# Antibody Fv design against a Pseudomonas DUF6957 family protein

Target, a DUF6957 family protein: MAAKTFPGKAFCVVKQWILIDLTVTPVEREKLTSLGLLPMTLFAHEIVLDSKGRFQSGMWVRSNFGKSFTEDYMFETKSTVYLLWGSGLRKEASIGAAFSMKAA

Starting heavy (HC) and light (LC) chains, each numbered sequentially: VH: QVQLVQSGAEVKKPGASVKLSCKASGFDLDDDYISWVRQAPGQGLEWMGEIMAEIGVTNYAQKFQGRVTITADTSTSTAYMELSSLRSEDTAVYYCARRPFDEEWSPSSQGYDHLDSWGQGTLVTVSS VL: DIQMTQSPSSLSASVGDKVTITCHASQGISNSVAWYQQKPGKAPKPLIYAGSKLQSGVPSRFSGGGSGADYTLTISSLQPEDFATYYCQQGNTLPMTFGQGTKVEIK

This is the structural model for those sequences.
């Protein structure tokens, strides 16, 4: 359970999610690694529940850089553990493209 | 408190380049974006581009692509903007501004797609 | 690019008046709207973000509203210090774009 693995951290259950592997330069990869970050982000078309009420259910969400991805369903960022519900996609994109994504 | 202090006014001839600085204090530069926005005399605001200082990732408005270079030095908490091939229409006040990037973004969230702290502006005059 | 069109371009008002400025985006922008106040020779000052949330230190007479592509800034009772130019800004899609400004002048 996310609360046991990441005590005190917000969690966000999402559907219709896309894990984005970021196409980064060697310099960018080294900077991310030095900060404990992965070259990965998440986009999800549907928030089911946000544990701290920051995000309205039914809305889309765009994450920050990932810190960890474990058990094939727990995508951790600085502020949030995203719980990936159901099926999703895995795609590649540049950092700029990933952070410009929005629904429809 | 959050402060952005910019370099002094510049006078340039057409065809030259200018490099402006923006020194941050009161926040961790490596957690946020620094945007550059300009304002020609008597005109509105025009976003030029931004940098995520920690990683060095930039986004540029297409109008400035190829002429603008935004960099950052996190060790001195300073962002830079260089504009090349200056023309008279580049005469403007150039602002740096912070765009927070602490939290994930959703339409229902607090909104980190705004510029919450602005430098004092730097006048660049381009005249022949 | 998302175009932001403000109305009116200028207005004259008296202290105590209610002032409403509108901003129309060329597409829906999902509440990614901010409002700024700018006085001559000064940097823009943030007023409103996320469509309706008040920036810290901004008086409660300022409020934001709207949804989709159409947003408003309202000053419920204009004060002498509120005579300035106001800009809306969208951050939904890069490049960030601003409205052309609304100058609020003393009548």
């Amino acid at each position: 359970m996310a609360a046991k693995t990441f005590p005190g951290k917000a969690f966000c259950v999402v559907k219709q999610w896309i894990l984005i592997d970021l196409t980064v330069t060697p310099v960018e990869r080294e900077k991310l690694t030095s900060l404990g970050l992965l070259p990965m982000t998440l986009f999800a078309h549907e928030i089911v529940l946000d544990s701290k009420g920051r995000f309205q259910s039914g809305m889309w969400v765009r994450s920050n850089f990932g810190k960890s991805f474990t058990e094939d369903y727990m995508f951790e960022t600085k502020s949030t553990v995203y719980l990936l519900w159901g099926s999703g996609l895995r795609k590649e994109a540049s950092i700029g493209a990933a952070f410009s994504m929005k629904a429809a | 408190q959050v402060q952005l202090v910019q370099s002094g006014a510049e006078v340039k001839k057409p065809g030259a380049s200018v490099k402006l600085s923006c020194k941050a204090s009161g926040f961790d530069l490596d957690d946020d974006y620094i945007s550059w926005v300009r304002q020609a005399p008597g005109q509105g605001l025009e976003w030029m581009g931004e940098i995520m200082a920690e990683i060095g990732v930039t986004n540029y408005a297409q109008k400035f692509q190829g002429r603008v270079t935004i960099t950052a030095d996190t060790s001195t908490s300073t962002a830079y903007m260089e504009l090349s091939s200056l023309r008279s229409e580049d005469t403007a006040v150039y602002y740096c501004a912070r765009r927070p990037f602490d939290e994930e973004w959703s339409p229902s969230s607090q909104g980190y797609d705004h510029l919450d702290s602005w430098g004092q502006g730097t006048l660049v005059t381009v005249s022949s | 690019d998302i175009q932001m069109t403000q109305s009116p371009s200028s207005l004259s008002a008296s202290v105590g008046d209610k002032v409403t400025i509108t901003c129309h985006a060329s597409q829906g922008i999902s509440n990614s709207v901010a409002w700024y106040q700018q006085k001559p020779g000064k940097a823009p000052k943030p007023l409103i973000y996320a469509g309706s949330k008040l920036q810290s230190g901004v008086p409660s007479r300022f409020s934001g509203g709207g949804s989709g592509a159409d947003y408003t800034l309202t000053i419920s009772s204009l004060q002498p210090e509120d005579f300035a130019t106001y800009y809306c800004q969208q951050g939904n899609t890069l490049p960030m774009t601003f409205g052309q400004g609304t100058k609020v002048e003393i009548k």

All structures and outcomes here were computed, not measured.

## Trial 1: HC G56Q + E104L

Introducing HC G56Q + E104L brought a decline in predicted binding. Neither this variant nor the starting design could be placed reliably on the target, so contacts offered no explanation. The start remained the baseline.

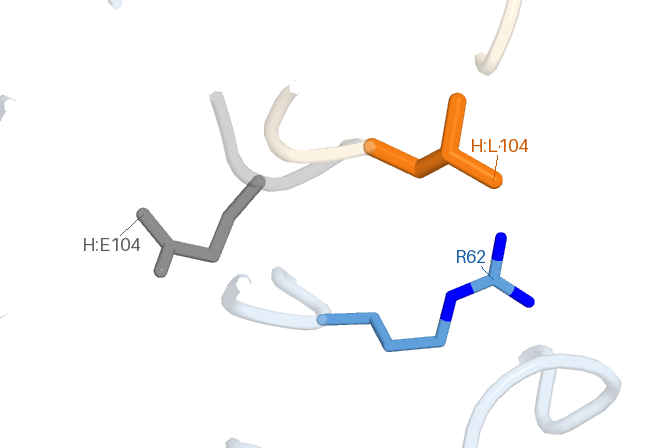
HC E104L near target Arg62, with the old binder overlaid on the new pose (old side chain gray, new orange, target blue). Here and below, any dashes link polar atoms that lie close in one sampled model; the discussion ignores those that don't recur across predictions.

## Trial 2: HC E54Y + LC G91L

HC E54Y + LC G91L made the Fv a better predicted binder and became the baseline. A credible pose emerged, with HC Tyr54 in CDR-H2 against target Leu35, a helix residue that plausibly suited a ring better than a charge. LC Leu91 in CDR-L3 made no consistent contact.

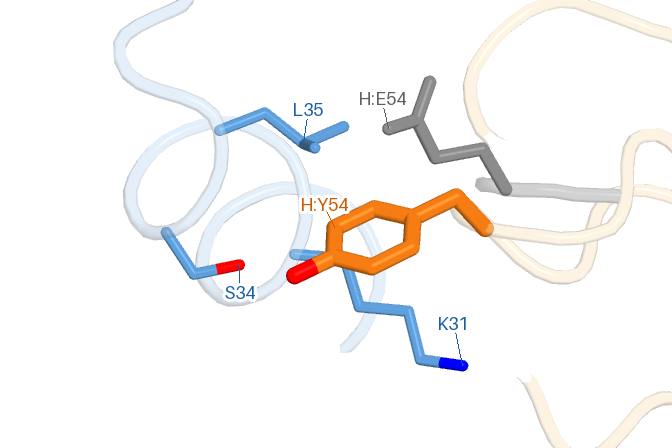
HC E54Y beside target Lys31, Ser34 and Leu35.

## Trial 3: HC Y54L + V57S

HC Y54L + V57S appeared to improve modelled binding, and both edits were kept. HC Leu54 reached target Phe65 as well as Leu35. HC Val57 had only grazed target Ile95, whereas serine hydrogen-bonded to target Glu28. These gains may have outweighed losses that included a salt bridge between HC Asp31 and target Lys78.

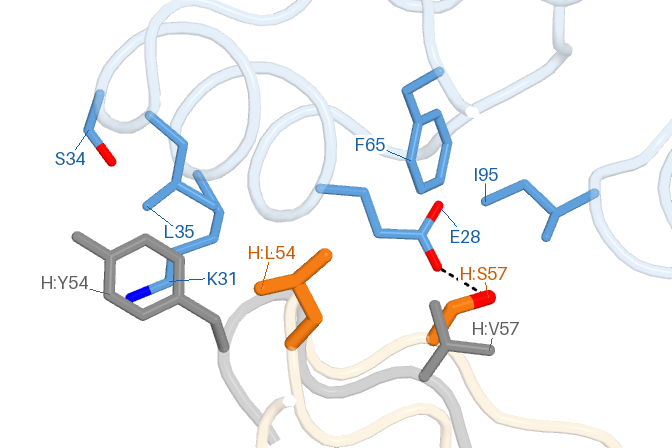
HC Y54L + V57S with target Glu28, Leu35, Phe65 and Ile95.

## Trial 4: HC W105F + LC S32F + LC N92W

With HC W105F + LC S32F + LC N92W came improved predicted binding and a new baseline. HC Phe105 in CDR-H3 preserved tryptophan's contacts with target Trp60 and Arg62. LC Phe32 in CDR-L1 traded a hydrogen bond to target Lys102 for packing against that lysine and target Trp60. LC Trp92 engaged the same lysine, which asparagine had only brushed. The added aromatic packing probably helped.

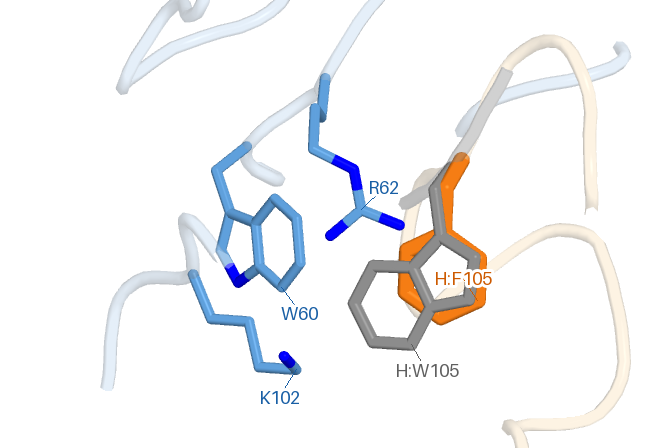
HC W105F among target Trp60, Arg62 and Lys102.

## Trial 5: HC F101L + Q110E

HC F101L + Q110E made the Fv bind better in the prediction and was carried forward. HC Leu101 kept phenylalanine's contact with target Phe99 but not Asn64, while HC position 110 stayed unengaged. The benefit may have been indirect, since HC Glu104 rearranged its contacts and gained a salt bridge to target Arg54.

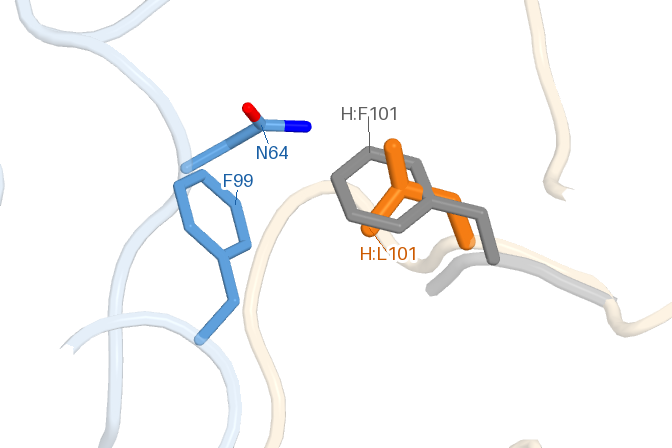
HC F101L beside target Asn64 and Phe99.

## Trial 6: HC F105D + LC W92E

HC F105D + LC W92E appeared to impair predicted binding severely, and the baseline stood. HC Asp105 left target Trp60 and Arg62 for hydrogen bonds with target Asn64, Thr77 and Tyr82. LC Glu92 retained the backbone bond to target Lys102 but lost the packing. The new polar contacts apparently could not replace the aromatic ones.

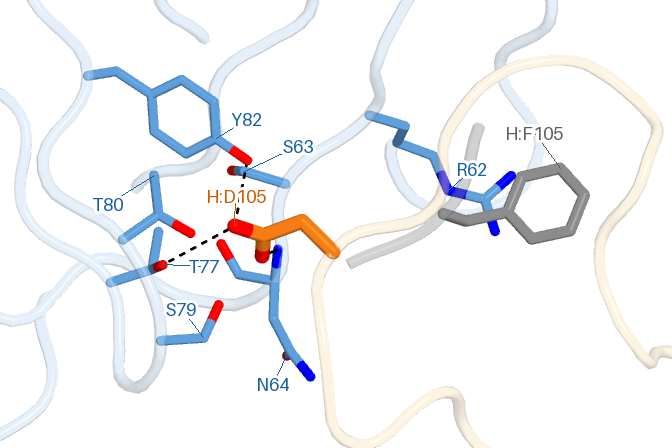
HC F105D near target Arg62, Asn64, Thr77 and Tyr82, with the old binder overlaid on the new pose.

## Trial 7: HC L54V + P107F

Introducing HC L54V + P107F lowered predicted binding, so neither edit stayed. HC Val54, probably too short, lost target Phe65 and only skimmed Leu35. HC Phe107 kept proline's contact with target Trp60 but not Met59.

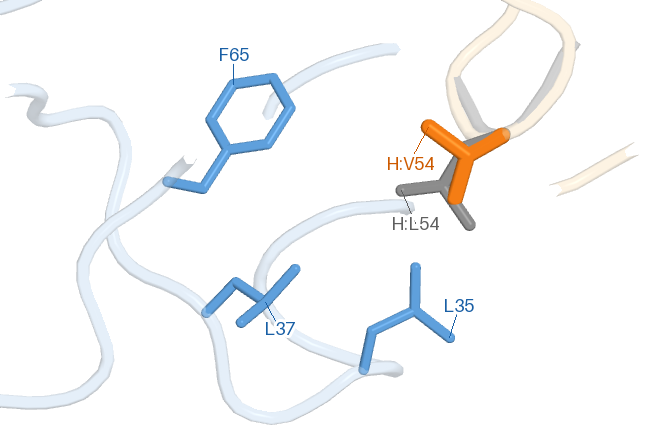
HC L54V facing target Leu35, Leu37 and Phe65.

## Trial 8: HC E103G + S108P

HC E103G + S108P made the Fv a worse predicted binder and was dropped. HC Gly103 kept the backbone bond to target Asn64 but had no side chain to lay against target Lys78. HC Pro108, lacking a hydrogen-bond donor, lost serine's bond to the target Gln56 backbone. The salt bridge to target Arg54 also disappeared.

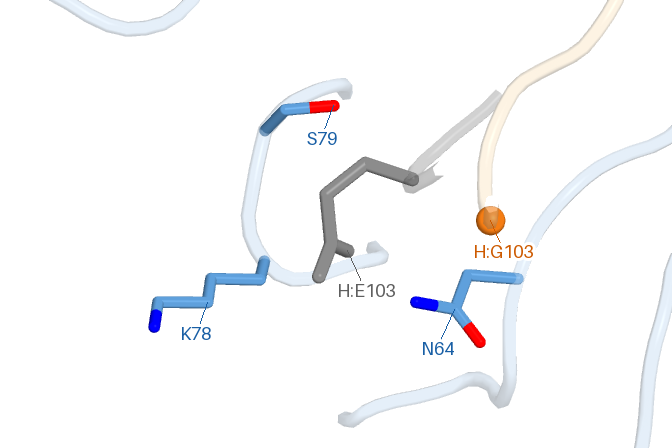
HC E103G beside target Asn64, Lys78 and Ser79.

## Trial 9: HC S106K + S109V

HC S106K + S109V appeared to weaken modelled binding, leaving the baseline unchanged. HC Ser106 had touched target Phe55 and Val61 and bonded to the Trp60 backbone, while HC Ser109 had rested on target Phe55. Both replacements made only glancing contacts, suggesting that they fitted this stretch of CDR-H3 poorly.

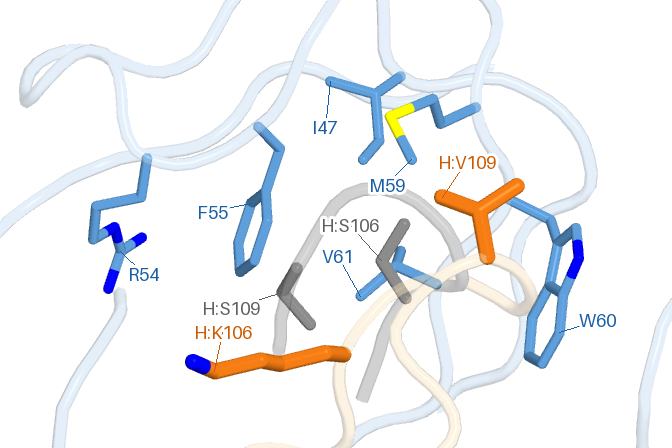
HC S106K + S109V near target Phe55, Met59, Trp60 and Val61.

## Trial 10: HC L54Y + I55M + E103T

With HC L54Y + I55M + E103T came a decline in predicted binding, and none was kept. HC Tyr54 exchanged target Phe65 for Lys31, and HC Met55 added target Ile95 to isoleucine's contacts. HC Thr103 lost target Lys78, and HC Glu104 lost its salt bridge. The losses presumably outweighed the extra packing.

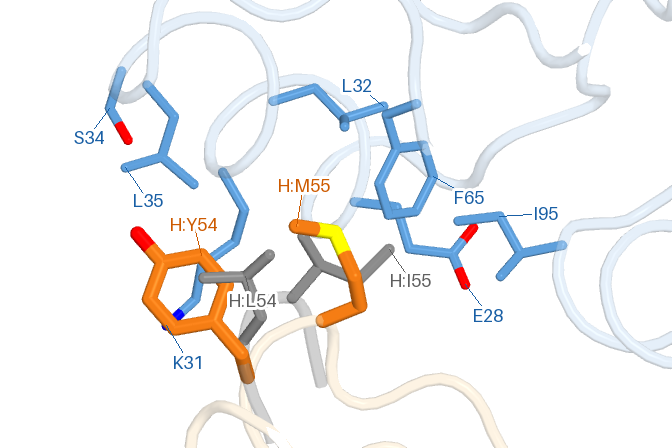
HC L54Y + I55M with target Lys31, Leu32, Leu35, Phe65 and Ile95.

## Trial 11: HC E104T + P107F

HC E104T + P107F made predicted binding far worse and was discarded. Short, neutral HC Thr104 lost glutamate's salt bridge to target Arg54 and hydrogen bonds to target Thr77, Ser79 and Thr80. HC Phe107 met target Arg62 instead of Met59 and Trp60. Backbone bonds to target Arg62 and Asn64 also broke, suggesting a displaced loop.

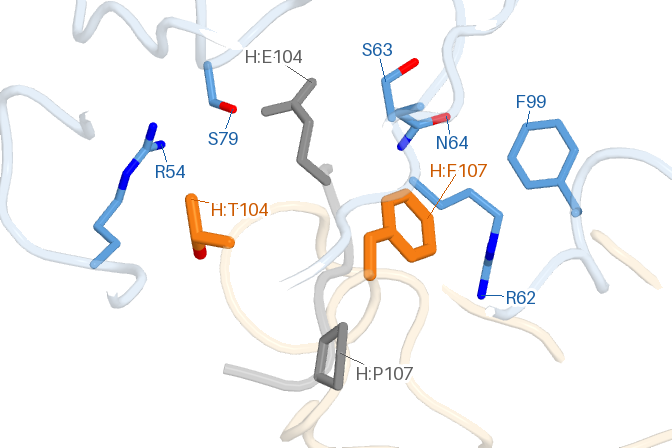
HC E104T + P107F near target Arg54, Arg62, Asn64 and Ser79, with the old binder overlaid on the new pose.

## Trial 12: HC D32N + HC S106G + LC M96L

HC D32N + HC S106G + LC M96L appeared to improve computed binding and became the baseline. HC Gly106 gave up serine's packing and hydrogen bond, and neither other position held the target before or after. HC Met52 gained target Ile95 and HC Phe105 gained target Lys102, but contacts did not clearly explain the result.

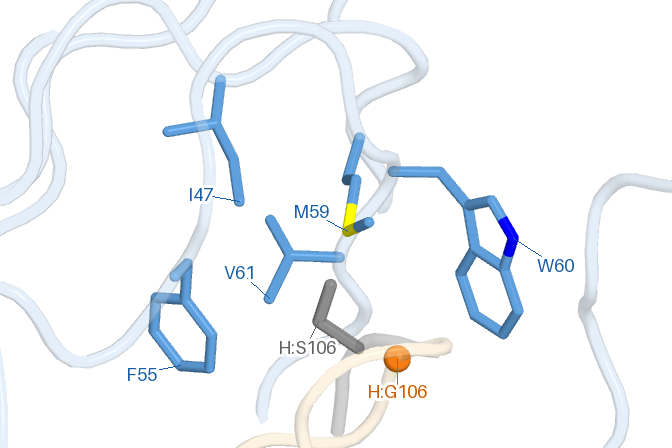
HC S106G near target Phe55, Trp60 and Val61.

## Trial 13: HC D102T + E103F + G106D

Introducing HC D102T + E103F + G106D produced a steep decline in predicted binding, so the baseline stayed. HC Phe103 still touched target Asn64 but lost glutamate's hydrogen bonds to that residue and target Lys78, a likely cost. HC positions 102 and 106 remained marginal contacts, and the salt bridge to target Arg54 vanished.

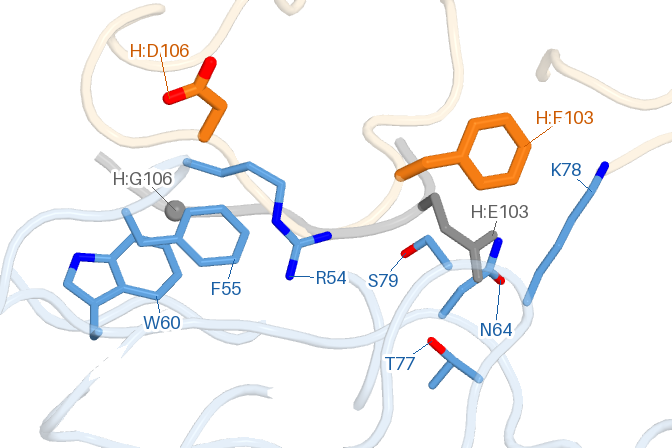
HC E103F + G106D with target Arg54, Phe55, Asn64 and Lys78.

## Trial 14: HC S109P + G111T

HC S109P + G111T made the Fv a better predicted binder and was adopted. HC Pro109 settled against target Phe55, which serine no longer reached, and HC Ser108 regained its bond to target Gln56. HC position 111 still made no lasting contact. Both edits may have stiffened the loop in a useful shape.

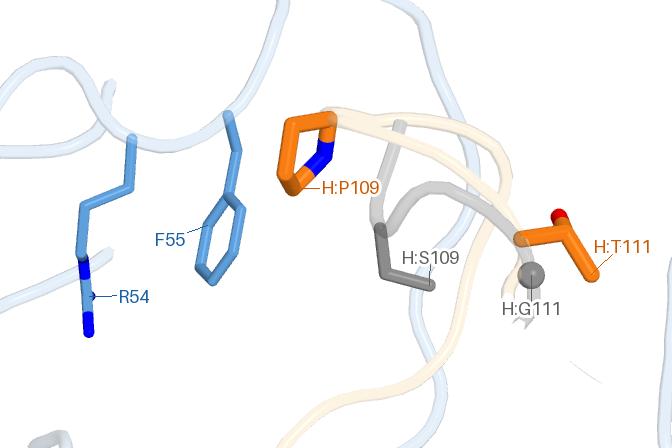
HC S109P + G111T near target Arg54 and Phe55.

## Trial 15: HC S57R + G106W

HC S57R + G106W appeared to impair modelled binding greatly and was dropped. HC Arg57 turned the hydrogen bond with target Glu28 into a salt bridge, and HC Trp106 added packing against target Phe55 and Val61. However, HC Ile55 lost target Lys31, and HC Ser108 lost its bond to target Gln56. The bulk may have displaced neighbouring residues.

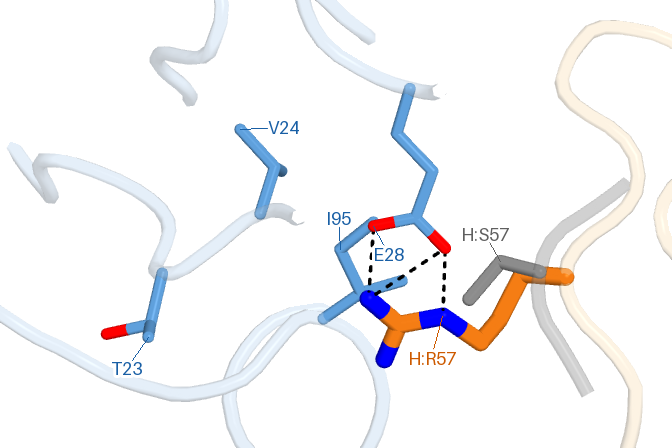
HC S57R beside target Glu28 and Ile95.

## Trial 16: HC D102K + LC G51A

With HC D102K + LC G51A came a large fall in predicted binding, and the baseline held. HC Asp102 had only brushed target Asn64, whereas lysine made a backbone hydrogen bond to target Arg62. LC position 51 in CDR-L2 stayed unengaged. Hydrogen bonds to target Glu28 and Lys78 were lost elsewhere, but the edited residues' contacts did not explain the fall.

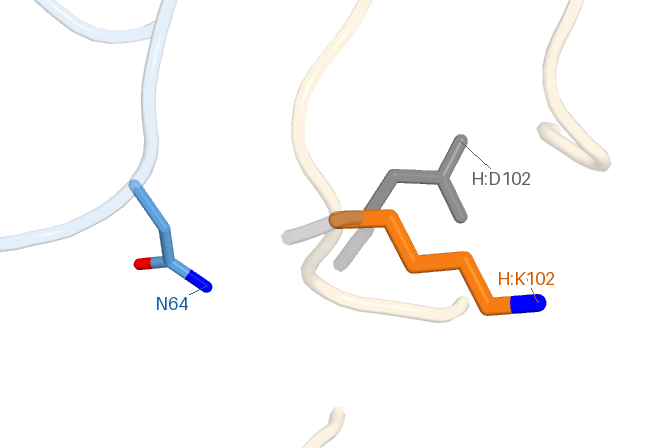
HC D102K near target Asn64.

## Final design

The best design came from trial 14, with a confidently modelled interface and far better predicted binding than the start. It carried HC D32N + E54L + V57S + F101L + W105F + S106G + S109P + Q110E + G111T and LC S32F + G91L + N92W + M96L.

Final sequence: VH: QVQLVQSGAEVKKPGASVKLSCKASGFDLDDNYISWVRQAPGQGLEWMGEIMALIGSTNYAQKFQGRVTITADTSTSTAYMELSSLRSEDTAVYYCARRPLDEEFGPSPETYDHLDSWGQGTLVTVSS VL: DIQMTQSPSSLSASVGDKVTITCHASQGISNFVAWYQQKPGKAPKPLIYAGSKLQSGVPSRFSGGGSGADYTLTISSLQPEDFATYYCQQLWTLPLTFGQGTKVEIK

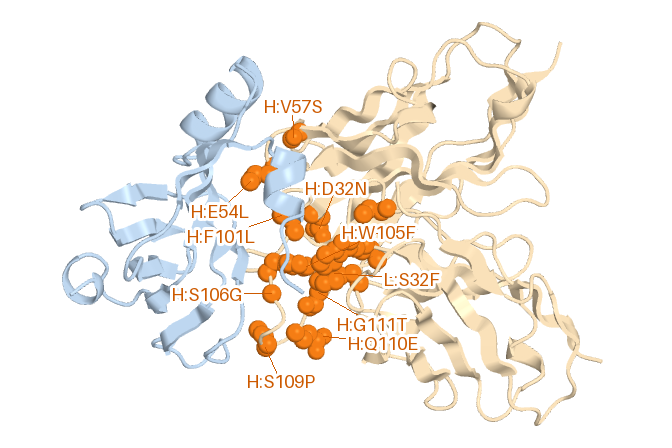
The final complex, with the target pale blue, the binder pale orange and side chains that differ from the start as orange spheres.

## What this target wants

Every trial combined edits, so preferences at single positions are inferences.

At the target's helices, the predictions favored hydrophobic side chains. HC Met52, Leu54, Ile55 and Leu101 covered target Leu32, Leu35, Ile95, Phe99 and nearby Phe65, while small, polar HC Ser57 bonded to target Glu28.

In CDR-H3, they favored glutamates at HC 103 and 104, the former bonding to target Asn64, Thr77 and Lys78, the latter pairing with target Arg54. The backbone of HC 103 and 105 bonded to that of target Asn64 and Arg62. Glycine at HC 106, followed by Pro107, Ser108 and Pro109, suited the target surface from Phe55 to Trp60. Around target Trp60 and Lys102, they favored aromatic rings at HC 105, LC 32 and LC 92.

The predictions disfavored valine or tyrosine in place of HC Leu54, large or charged residues at HC 106, acids at HC 105 and LC 92, and the tested replacements of HC Asp102, Glu103, Glu104 and Pro107. Even a new salt bridge or added packing could accompany worse predicted binding when neighbouring contacts were lost.